Designing an antibody Fv against NADPH-dependent 7-cyano-7-deazaguanine reductase

Our target is this reductase from Planctomycetota, or possibly one domain of it: MEKSKLSDSNHFRELLEVFENPSPTRNFTIQHHCPEFTSVCPKTGQPDYGTIIFTYVPDELCVELKSLKMYLQRFRNEGIFYEAVTNRIMDDFLAVVKPRQATVESRWTPRGGLNSNIIVQYPDVPLG

We start from an antibody Fv with these heavy and light variable domains: VH: QVQLVQSGAEVKKPGASVKVSCKASGYTFTMYYLHWVRQAPGQGLEWMGRIFPNSGRTKYAPRLQDRVTMTRDTSTSTVYMELSSLRSEDTAVYYCARLDTVKPNYWGQGTTVTVSS VL: DVVMTQSPLSLPVTLGQPASISCKSSQSLLKYGRFNLLNWFQQRPGQSPRRLIYEGSNRASGVPDRFSGSGSGTDFTLKISRVEAEDVGVYYCMQDLQLPYTFGQGTRLEIK

Predicted complex (target, then binder):
């Protein structure tokens, strides 16, 4: 059964703005490095810090950078695991920007002697 | 608050043209497609085309491509739809709309265009 | 063009009872293997259309939870769990996967 509060994070994607791709007949790659990302660890309640990296080939639309900053800042109080937030960011990006291909990578500061990188890509990594 | 306010009703003869306006407010006009959708009396909805106001670039439904022109004036935040060579089957309510796959949609109040001999 | 086919075209319903409307597309509406680009609109008498559901199953803001969307690929359903008097109107599905955007024929919901 669907929980009533799932819609809160789904509405974050409404913050993303786009503009028309100025060169739609050429395939080119855009990369945005977004340092200073933070969310909340669901287990400890402490902030998690990381960098989100977007790499995409635009179709009709490009993401507008001020809105991307505001969108990412909305996660600052979100209790969410690294794996979940990275996948949610990719889903939101795909839904709004509709790129030809994309990768979202998150790189997290170390916790407990481990550091983590989560990579989500479209097209999906093939499974053998 | 987002609003789309359309021009008033029109009565036209076959062969004429009509130009309907849609004035947008409450959002950044240049950053969203505006679409036109029409509805003949007692019938369903038909998508006519869209314009991206920043560039003025358009895409039209193939059935109407030879007769429809969409333009905009960014200084007044207004989009125009012009339909030429009018026929009786063009009698409809014409809506402008901000349609988005995930963000809220907004519709104008509609403009009735009547084509009669 | 993607053809959208609704059934039934006329749906008389007793107040408080459930209602169900089917929409079938001539091709899959699934994008990225994740999103069904299918919308449901309600048009009350004398009013502009209003979006109820986007991406097949997501309720638009302000839409009562008695409305739900389901389905995937080519087959989609709009359900109203308990019909109220204000639900009278015509319901349309629309695909926004590719241009031209296309609508179903509409389903007229009436209270009997």
């Amino acid at each position: 059964m669907e929980k009533s509060k799932l819609s809160d994070s789904n509405h974050f994607r409404e913050l993303l703005e786009v503009f028309e791709n100025p060169s739609p007949t050429r395939n080119f790659t855009i990369q945005h490095h977004c340092p200073e990302f933070t969310s909340v660890c669901p287990k400890t309640g402490q902030p998690d810090y990381g960098t989100i990296i977007f790499t995409y080939v635009p179709d009709e639309l490009c993401v507008e950078l001020k809105s991307l900053k505001m969108y990412l800042q909305r996660f600052r109080n979100e209790g969410i695991f690294y794996e979940a937030v990275t996948n949610r960011i990719m889903d939101d990006f795909l839904a709004v920007v509709k790129p030809r291909q994309a990768t979202v990578e998150s790189r997290w500061t170390p916790r407990g002697g481990l550091n983590s990188n989560i990579i989500v890509q479209y097209p999906d990594v093939p499974l053998g | 608050q987002v609003q789309l306010v359309q021009s008033g009703a029109e009565v036209k003869k076959p062969g004429a043209s009509v130009k309907v306006s849609c004035k947008a407010s409450g959002y950044t006009f240049t950053m969203y497609y505006l679409h036109w959708v029409r509805q003949a009396p007692g019938q369903g909805l038909e998508w006519m085309g869209r314009i991206f106001p920043n560039s003025g670039r358009t895409k039209y439904a193939p059935r109407l491509q030879d007769r429809v022109t969409m333009t905009r004036d960014t200084s007044t935040s207004t989009v125009y739809m012009e339909l030429s060579s009018l026929r009786s089957e063009d009698t409809a309510v014409y809506y402008c709309a901000r349609l988005d796959t995930v963000k809220p949609n907004y519709w104008g109040q509609g403009t009735t265009v009547t084509v009669s001999s | 063009d993607v053809v959208m086919t609704q059934s039934p075209l006329s749906l008389p319903v007793t107040l408080g009872q459930p209602a169900s409307i089917s929409c079938k597309s001539s091709q899959s509406l699934l994008k990225y293997g994740r999103f069904n680009l299918l919308n449901w609109f309600q048009q009350r008498p004398g009013q502009s259309p209003r979006r109820l559901i986007y991406e097949g199953s997501n309720r638009a803001s302000g839409v009562p939870d008695r409305f739900s969307g389901s389905g995937s690929g080519t087959d989609f359903t709009l359900k109203i769990s308990r019909v109220e008097a204000e639900d009278v109107g015509v319901y349309y599905c629309m695909q926004d996967l590719q241009l031209p955007y296309t609508f179903g024929q509409g389903t007229r919901l009436e209270i009997k």

Every structure and every effect on binding here comes from computational prediction, with no laboratory measurement behind it. Binder residues carry H: for the heavy chain or L: for the light, and target residues have no prefix. Numbering runs sequentially along each chain, not by an antibody scheme.

Let us look at the site. One part is acidic: E17 hydrogen-bonds to H:Y32, E20 meets H:F52, H:S55 and H:R57 of CDR-H2, and E60 pairs with H:R50. The other part is largely helical: CDR-H3 rests against R13, E14, A95 and V96, while CDR-L1 covers D91, L94 and A95 and reaches the loop residue K98. We compare each mutant with the incumbent, the best design so far.

1. We begin with two edits, H:P104H and L:F35R. The proline, in CDR-H3, has no lasting contact with the target, while the phenylalanine, in CDR-L1, lies against D91, L94 and A95. Should both edits be made, recognition of the target is predicted to deteriorate sharply. The mutant has no reliable bound arrangement, so we have no new contacts to inspect. A charge may be unwelcome against L94 and A95, or the proline may shape its loop, but we cannot separate the two. We keep the starting design.

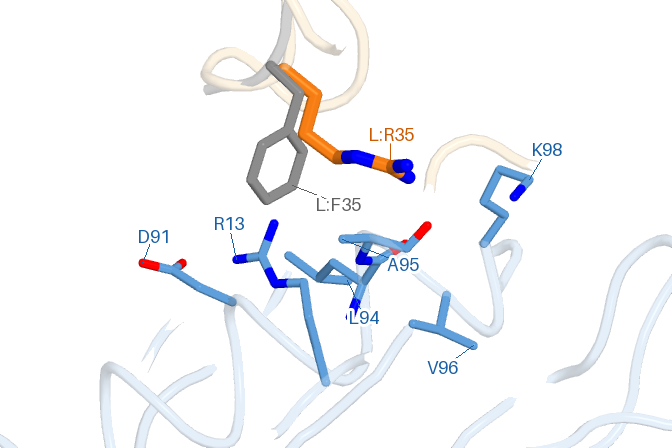
L:F35R, with the mutant overlaid on the earlier design's pose, near R13, D91, L94, A95, V96 and K98; the old side chain is gray, the new one orange and the target's residues blue. In every panel, a dashed line is a polar contact in that particular model; the text counts only contacts that most of the models share.

2. Next is H:R57Y in CDR-H2, where the arginine rests against E20 and forms a salt bridge with it. The predicted outcome is a large loss of binding, and we drop the edit. Again the binder cannot be placed with confidence. Tyrosine offers bulk and a hydroxyl but no positive charge, which this acidic patch probably needs.

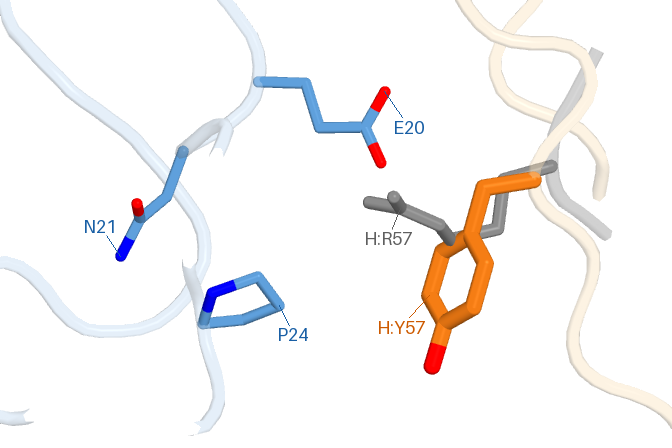
H:R57Y beside target residues E20, N21 and P24.

3. L:R34S replaces the CDR-L1 arginine that lies along D91 and pairs with its charge. Relative to the incumbent, this edit makes the Fv a poorer predicted binder, and it is set aside. Serine holds no steady contact, and nearby L:Y32 loses its hydrogen bonds to the backbone of K98 and P99. The long, charged side chain may both grip D91 and steady the loop.

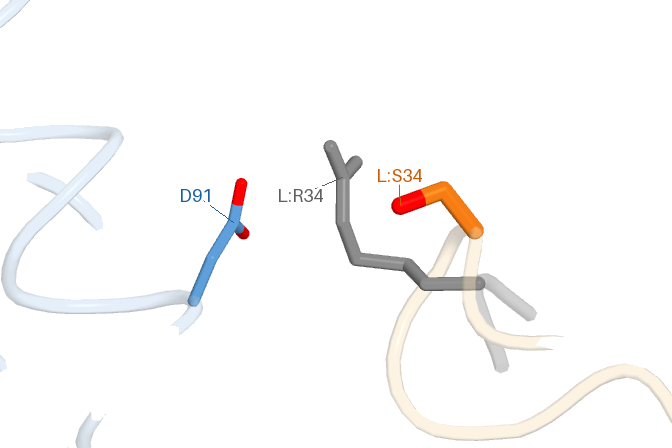
L:R34S beside target residue D91.

4. In CDR-H1, H:Y32R replaces the tyrosine that hydrogen-bonds to E17. If this edit is made, binding is expected to be comparable. The arginine does form a salt bridge with E17, but the cost of pulling two charges out of water may cancel the benefit. The incumbent stays.

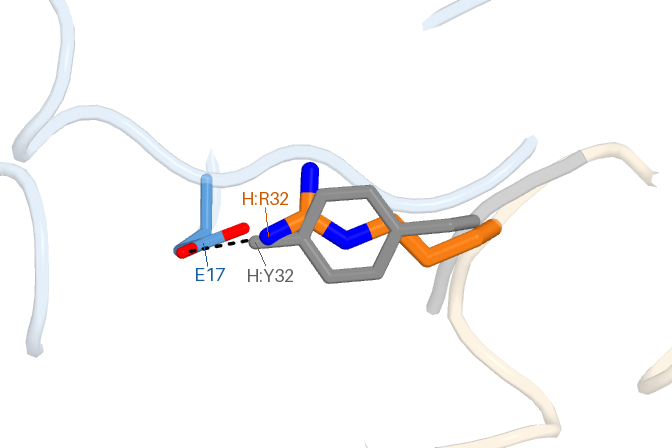
H:Y32R beside target residue E17.

5. Now take H:Y33Q with H:N54S. The CDR-H1 tyrosine only grazes E20, E60 and L61, and the CDR-H2 asparagine has no regular partner. With these edits, predicted affinity increases, and both enter the incumbent. H:Q33 just brushes L61, while H:S54 and the backbone of H:S55 hydrogen-bond to E20, and H:F52 gains packing against E60 and L61. Meanwhile L:Y32 loses its hold on K98 and P99. Smaller side chains may let CDR-H2 settle closer, though neither edit can claim the credit alone.

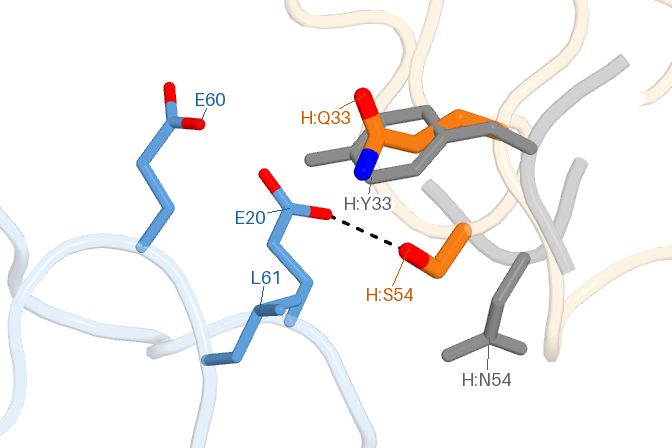
H:Y33Q and H:N54S with target residues E20, E60 and L61.

6. L:L37M changes a CDR-L1 leucine that makes no sustained contact with the target. This mutant is predicted to leave the Fv better able to bind, so we carry it forward. Methionine makes no sustained contact either. Elsewhere, H:M31 gains packing against F19 and E64, and L:K31 against K98, while H:T101 and H:K103 give up some contacts. An indirect adjustment of the loops is plausible, but the contacts do not clearly explain the gain.

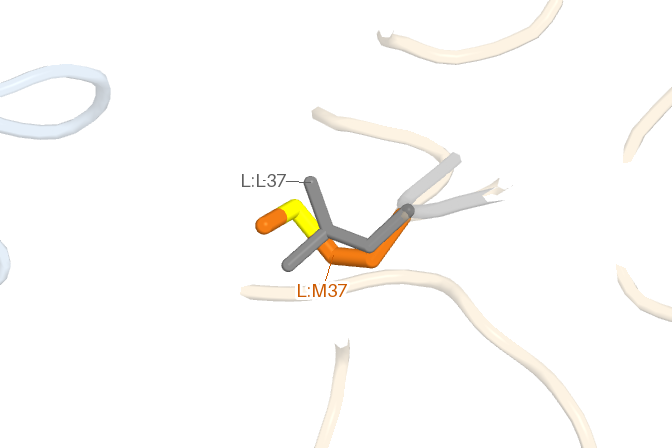
L:L37M, with no target residue near enough to be drawn.

7. L:K31E reverses the charge of the CDR-L1 lysine that now leans on K98. Should this edit be made, predicted recognition will continue essentially unaltered. Glutamate keeps the packing and adds a salt bridge to K98, but, among other shifts, H:T101 loses its hydrogen bond to that same lysine. We may simply be trading one partner for another, and the edit is not kept.

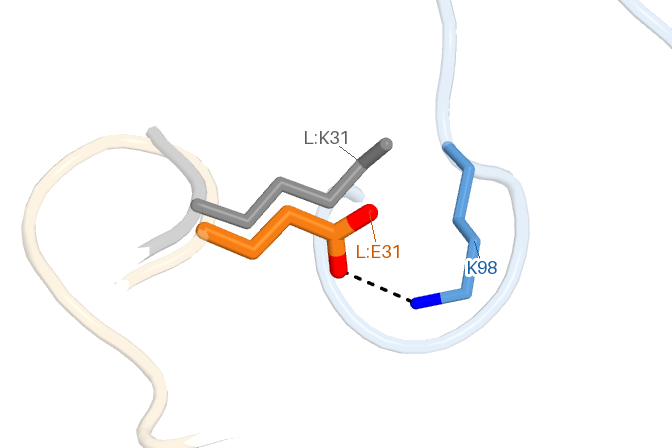
L:K31E beside target residue K98.

8. Consider H:F52Y together with H:K103Y. The phenylalanine sits against E20, E60 and L61, and the CDR-H3 lysine hydrogen-bonds to the backbone of L16. The computed outcome is a loss of binding, so neither is retained. Both tyrosines preserve those contacts, with H:Y52 adding a hydrogen bond to E60 and H:Y103 packing against L16. However, the hydrogen bonds from H:Y32 to E17 and from H:R57 to the P22 backbone disappear. Losing a positive charge near E14 and E17 could hurt, as could accommodating the extra bulk, and we cannot tell which edit is responsible.

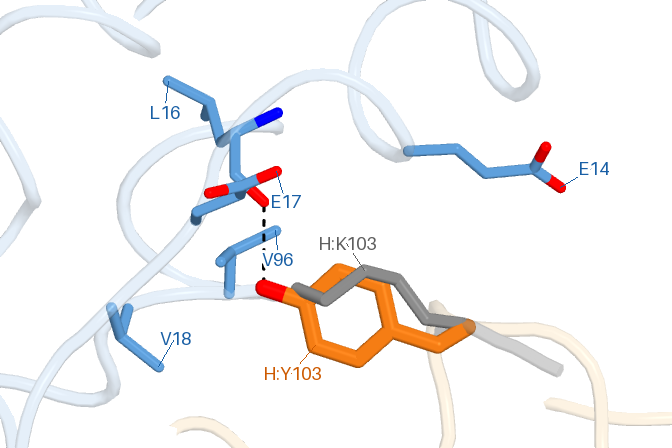
H:K103Y among target residues E14, L16, E17, V18 and V96.

9. H:S54N restores asparagine where serine hydrogen-bonds to E20, and L:A60D changes a CDR-L2 alanine with no stable target contact. Relative to the incumbent, the pair gives an equivalent binder in the prediction, and we leave it behind. H:N54 only skims E20, and L:D60 finds no partner on the target. Unless the edits offset each other, the serine's hydrogen bond seems dispensable, which cautions us against crediting it for the earlier gain.

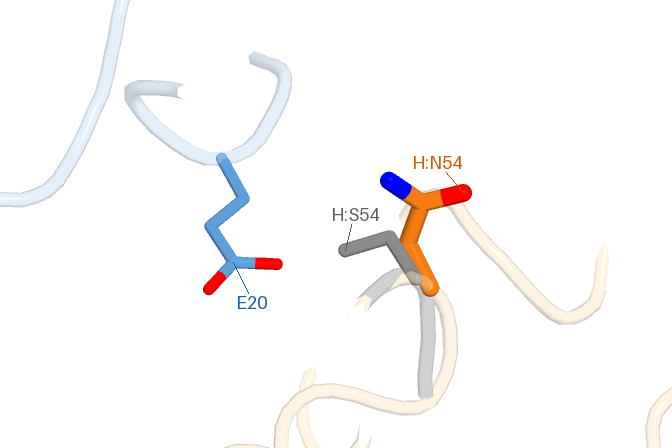
H:S54N beside target residue E20.

10. Back in CDR-H1, H:M31K replaces a methionine resting on F19 and E64. If we make this edit, modelled binding is comparable, so methionine stays. Lysine exchanges that packing for a salt bridge to E17, while H:V102 loses touch with V96 and L:K31 with K98. The gains and losses appear to balance.

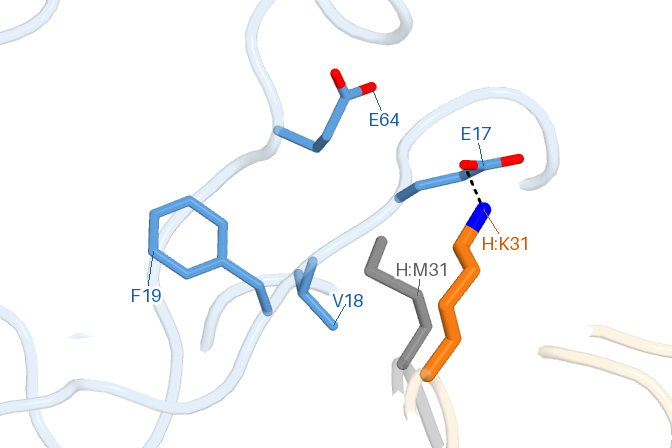
H:M31K with target residues E17, V18, F19 and E64.

11. L:F35W enlarges the ring that covers D91, L94 and A95. In that event, affinity is expected to decrease, and we keep phenylalanine. Tryptophan still meets D91 and A95 but misses L94, and H:V102 comes away from A95 and V96. The larger ring probably crowds the place where CDR-L1 and CDR-H3 share this helix.

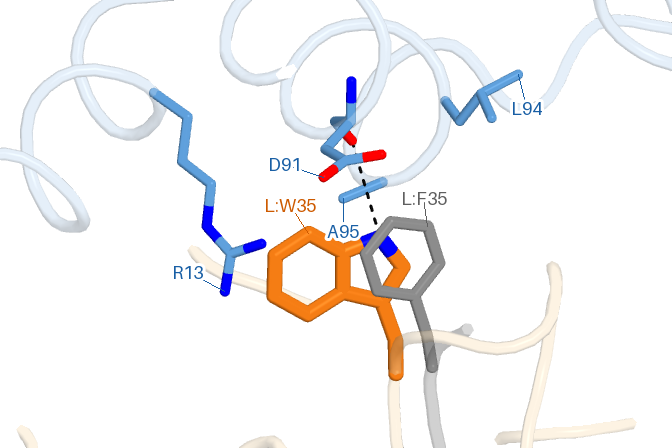
L:F35W with target residues R13, D91, L94 and A95.

12. H:F52N puts a small amide in place of the ring spanning E20, E60 and L61. This mutant is predicted to be less able to bind, and the incumbent stands. Asparagine reaches only E20, and H:M31 loses contact with F19. Even among acidic residues, a broad nonpolar face seems useful, since it can cover both leucine and the carbon stems of glutamates.

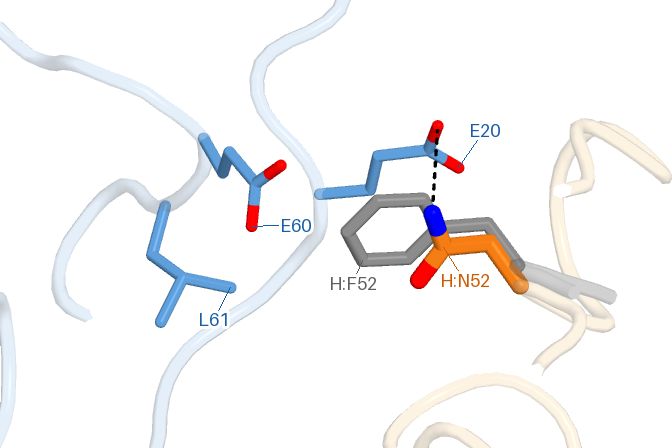
H:F52N with target residues E20, E60 and L61.

13. Here we combine H:S54A, at the serine bonded to E20, with L:R34H, at the arginine paired with D91. Should both be made, modelled recognition will deteriorate, so we adopt neither. Alanine scarcely reaches E20. Histidine still lies against D91, but with a hydrogen bond in place of the salt bridge. The edits are not separated, although the results for L:R34S and the H:S54N mutant make the missing arginine the likelier cause.

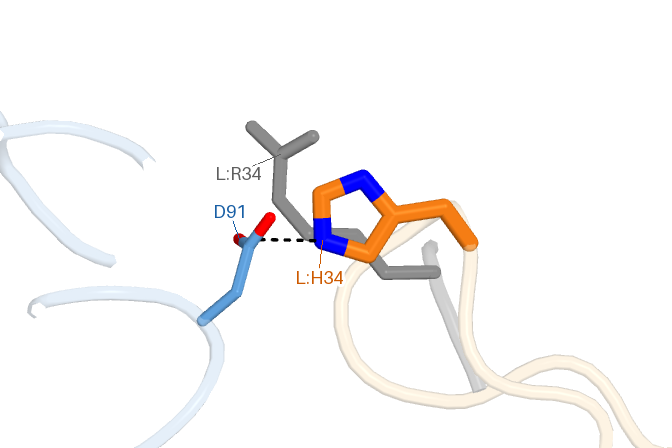
L:R34H beside target residue D91.

14. H:Y32F removes the hydroxyl from the tyrosine that hydrogen-bonds to E17. The predicted outcome is no real change in binding, and tyrosine remains. Phenylalanine has no consistent target contact. Since a hydrogen bond, a salt bridge and no contact all fare alike here, this link to E17 probably contributes little.

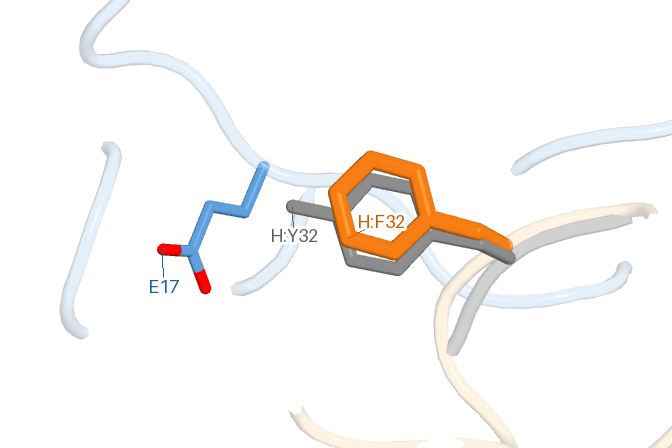
H:Y32F beside target residue E17.

15. H:V102I adds one carbon to the CDR-H3 valine nestled against R13, E14, A95 and V96. Relative to the incumbent, this edit makes the Fv a better predicted binder, and we keep it. Isoleucine contacts R13, A95 and V96, though no longer E14; H:T101 regains packing against K98, and H:M31 leaves E64. The contacts alone do not account for the gain, but isoleucine may fill the space between the helices more snugly.

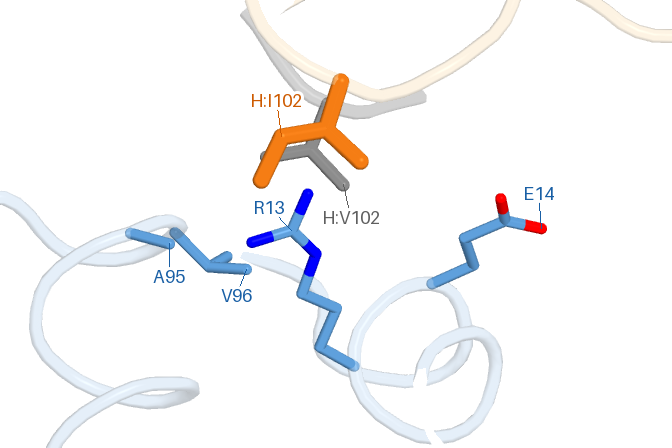
H:V102I with target residues R13, E14, A95 and V96.

The best design overall carries H:Y33Q, H:N54S, H:V102I and L:L37M: VH: QVQLVQSGAEVKKPGASVKVSCKASGYTFTMYQLHWVRQAPGQGLEWMGRIFPSSGRTKYAPRLQDRVTMTRDTSTSTVYMELSSLRSEDTAVYYCARLDTIKPNYWGQGTTVTVSS VL: DVVMTQSPLSLPVTLGQPASISCKSSQSLLKYGRFNMLNWFQQRPGQSPRRLIYEGSNRASGVPDRFSGSGSGTDFTLKISRVEAEDVGVYYCMQDLQLPYTFGQGTRLEIK

It is predicted to bind far better than the starting design, and its interface is modelled with confidence.

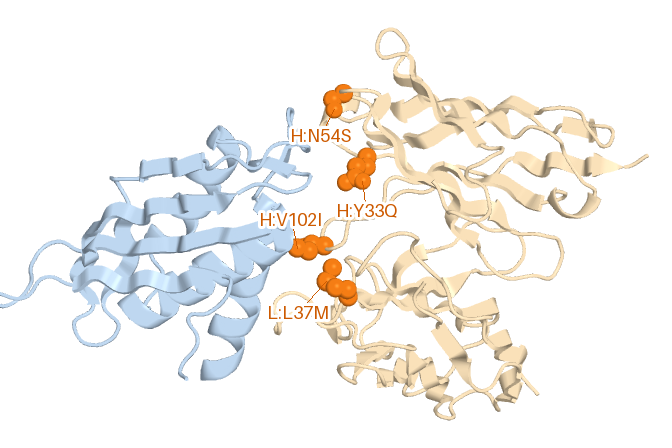
The whole final complex, with the target pale blue, the binder pale orange and the side chains that differ from the start as orange spheres.

So what does this target want from a binder? On the acidic side, the predictions favor arginine at H:57 to pair with E20, and phenylalanine at H:52 across E20, E60 and L61. On the helical side, they favor arginine at L:34 for D91, phenylalanine at L:35 over L94 and A95, and isoleucine at H:102 against R13, A95 and V96. They also favor H:Q33 and H:S54 as a pair, and methionine at L:37, apparently acting indirectly. H:R50, H:S55, H:T101, L:Y32 and L:E55 all contact the target in the final model, but their importance is untested.

The predictions argue against giving up the arginine at H:57 or L:34, shrinking the ring at H:52 to a small polar group, or enlarging the one at L:35. The pairs H:P104H with L:F35R and H:F52Y with H:K103Y are also best avoided. New salt bridges from H:31, H:32 or L:31 bring no predicted benefit. What the predictions favor is keeping the charge pairs at E20 and D91 while making modest adjustments to the fit around them.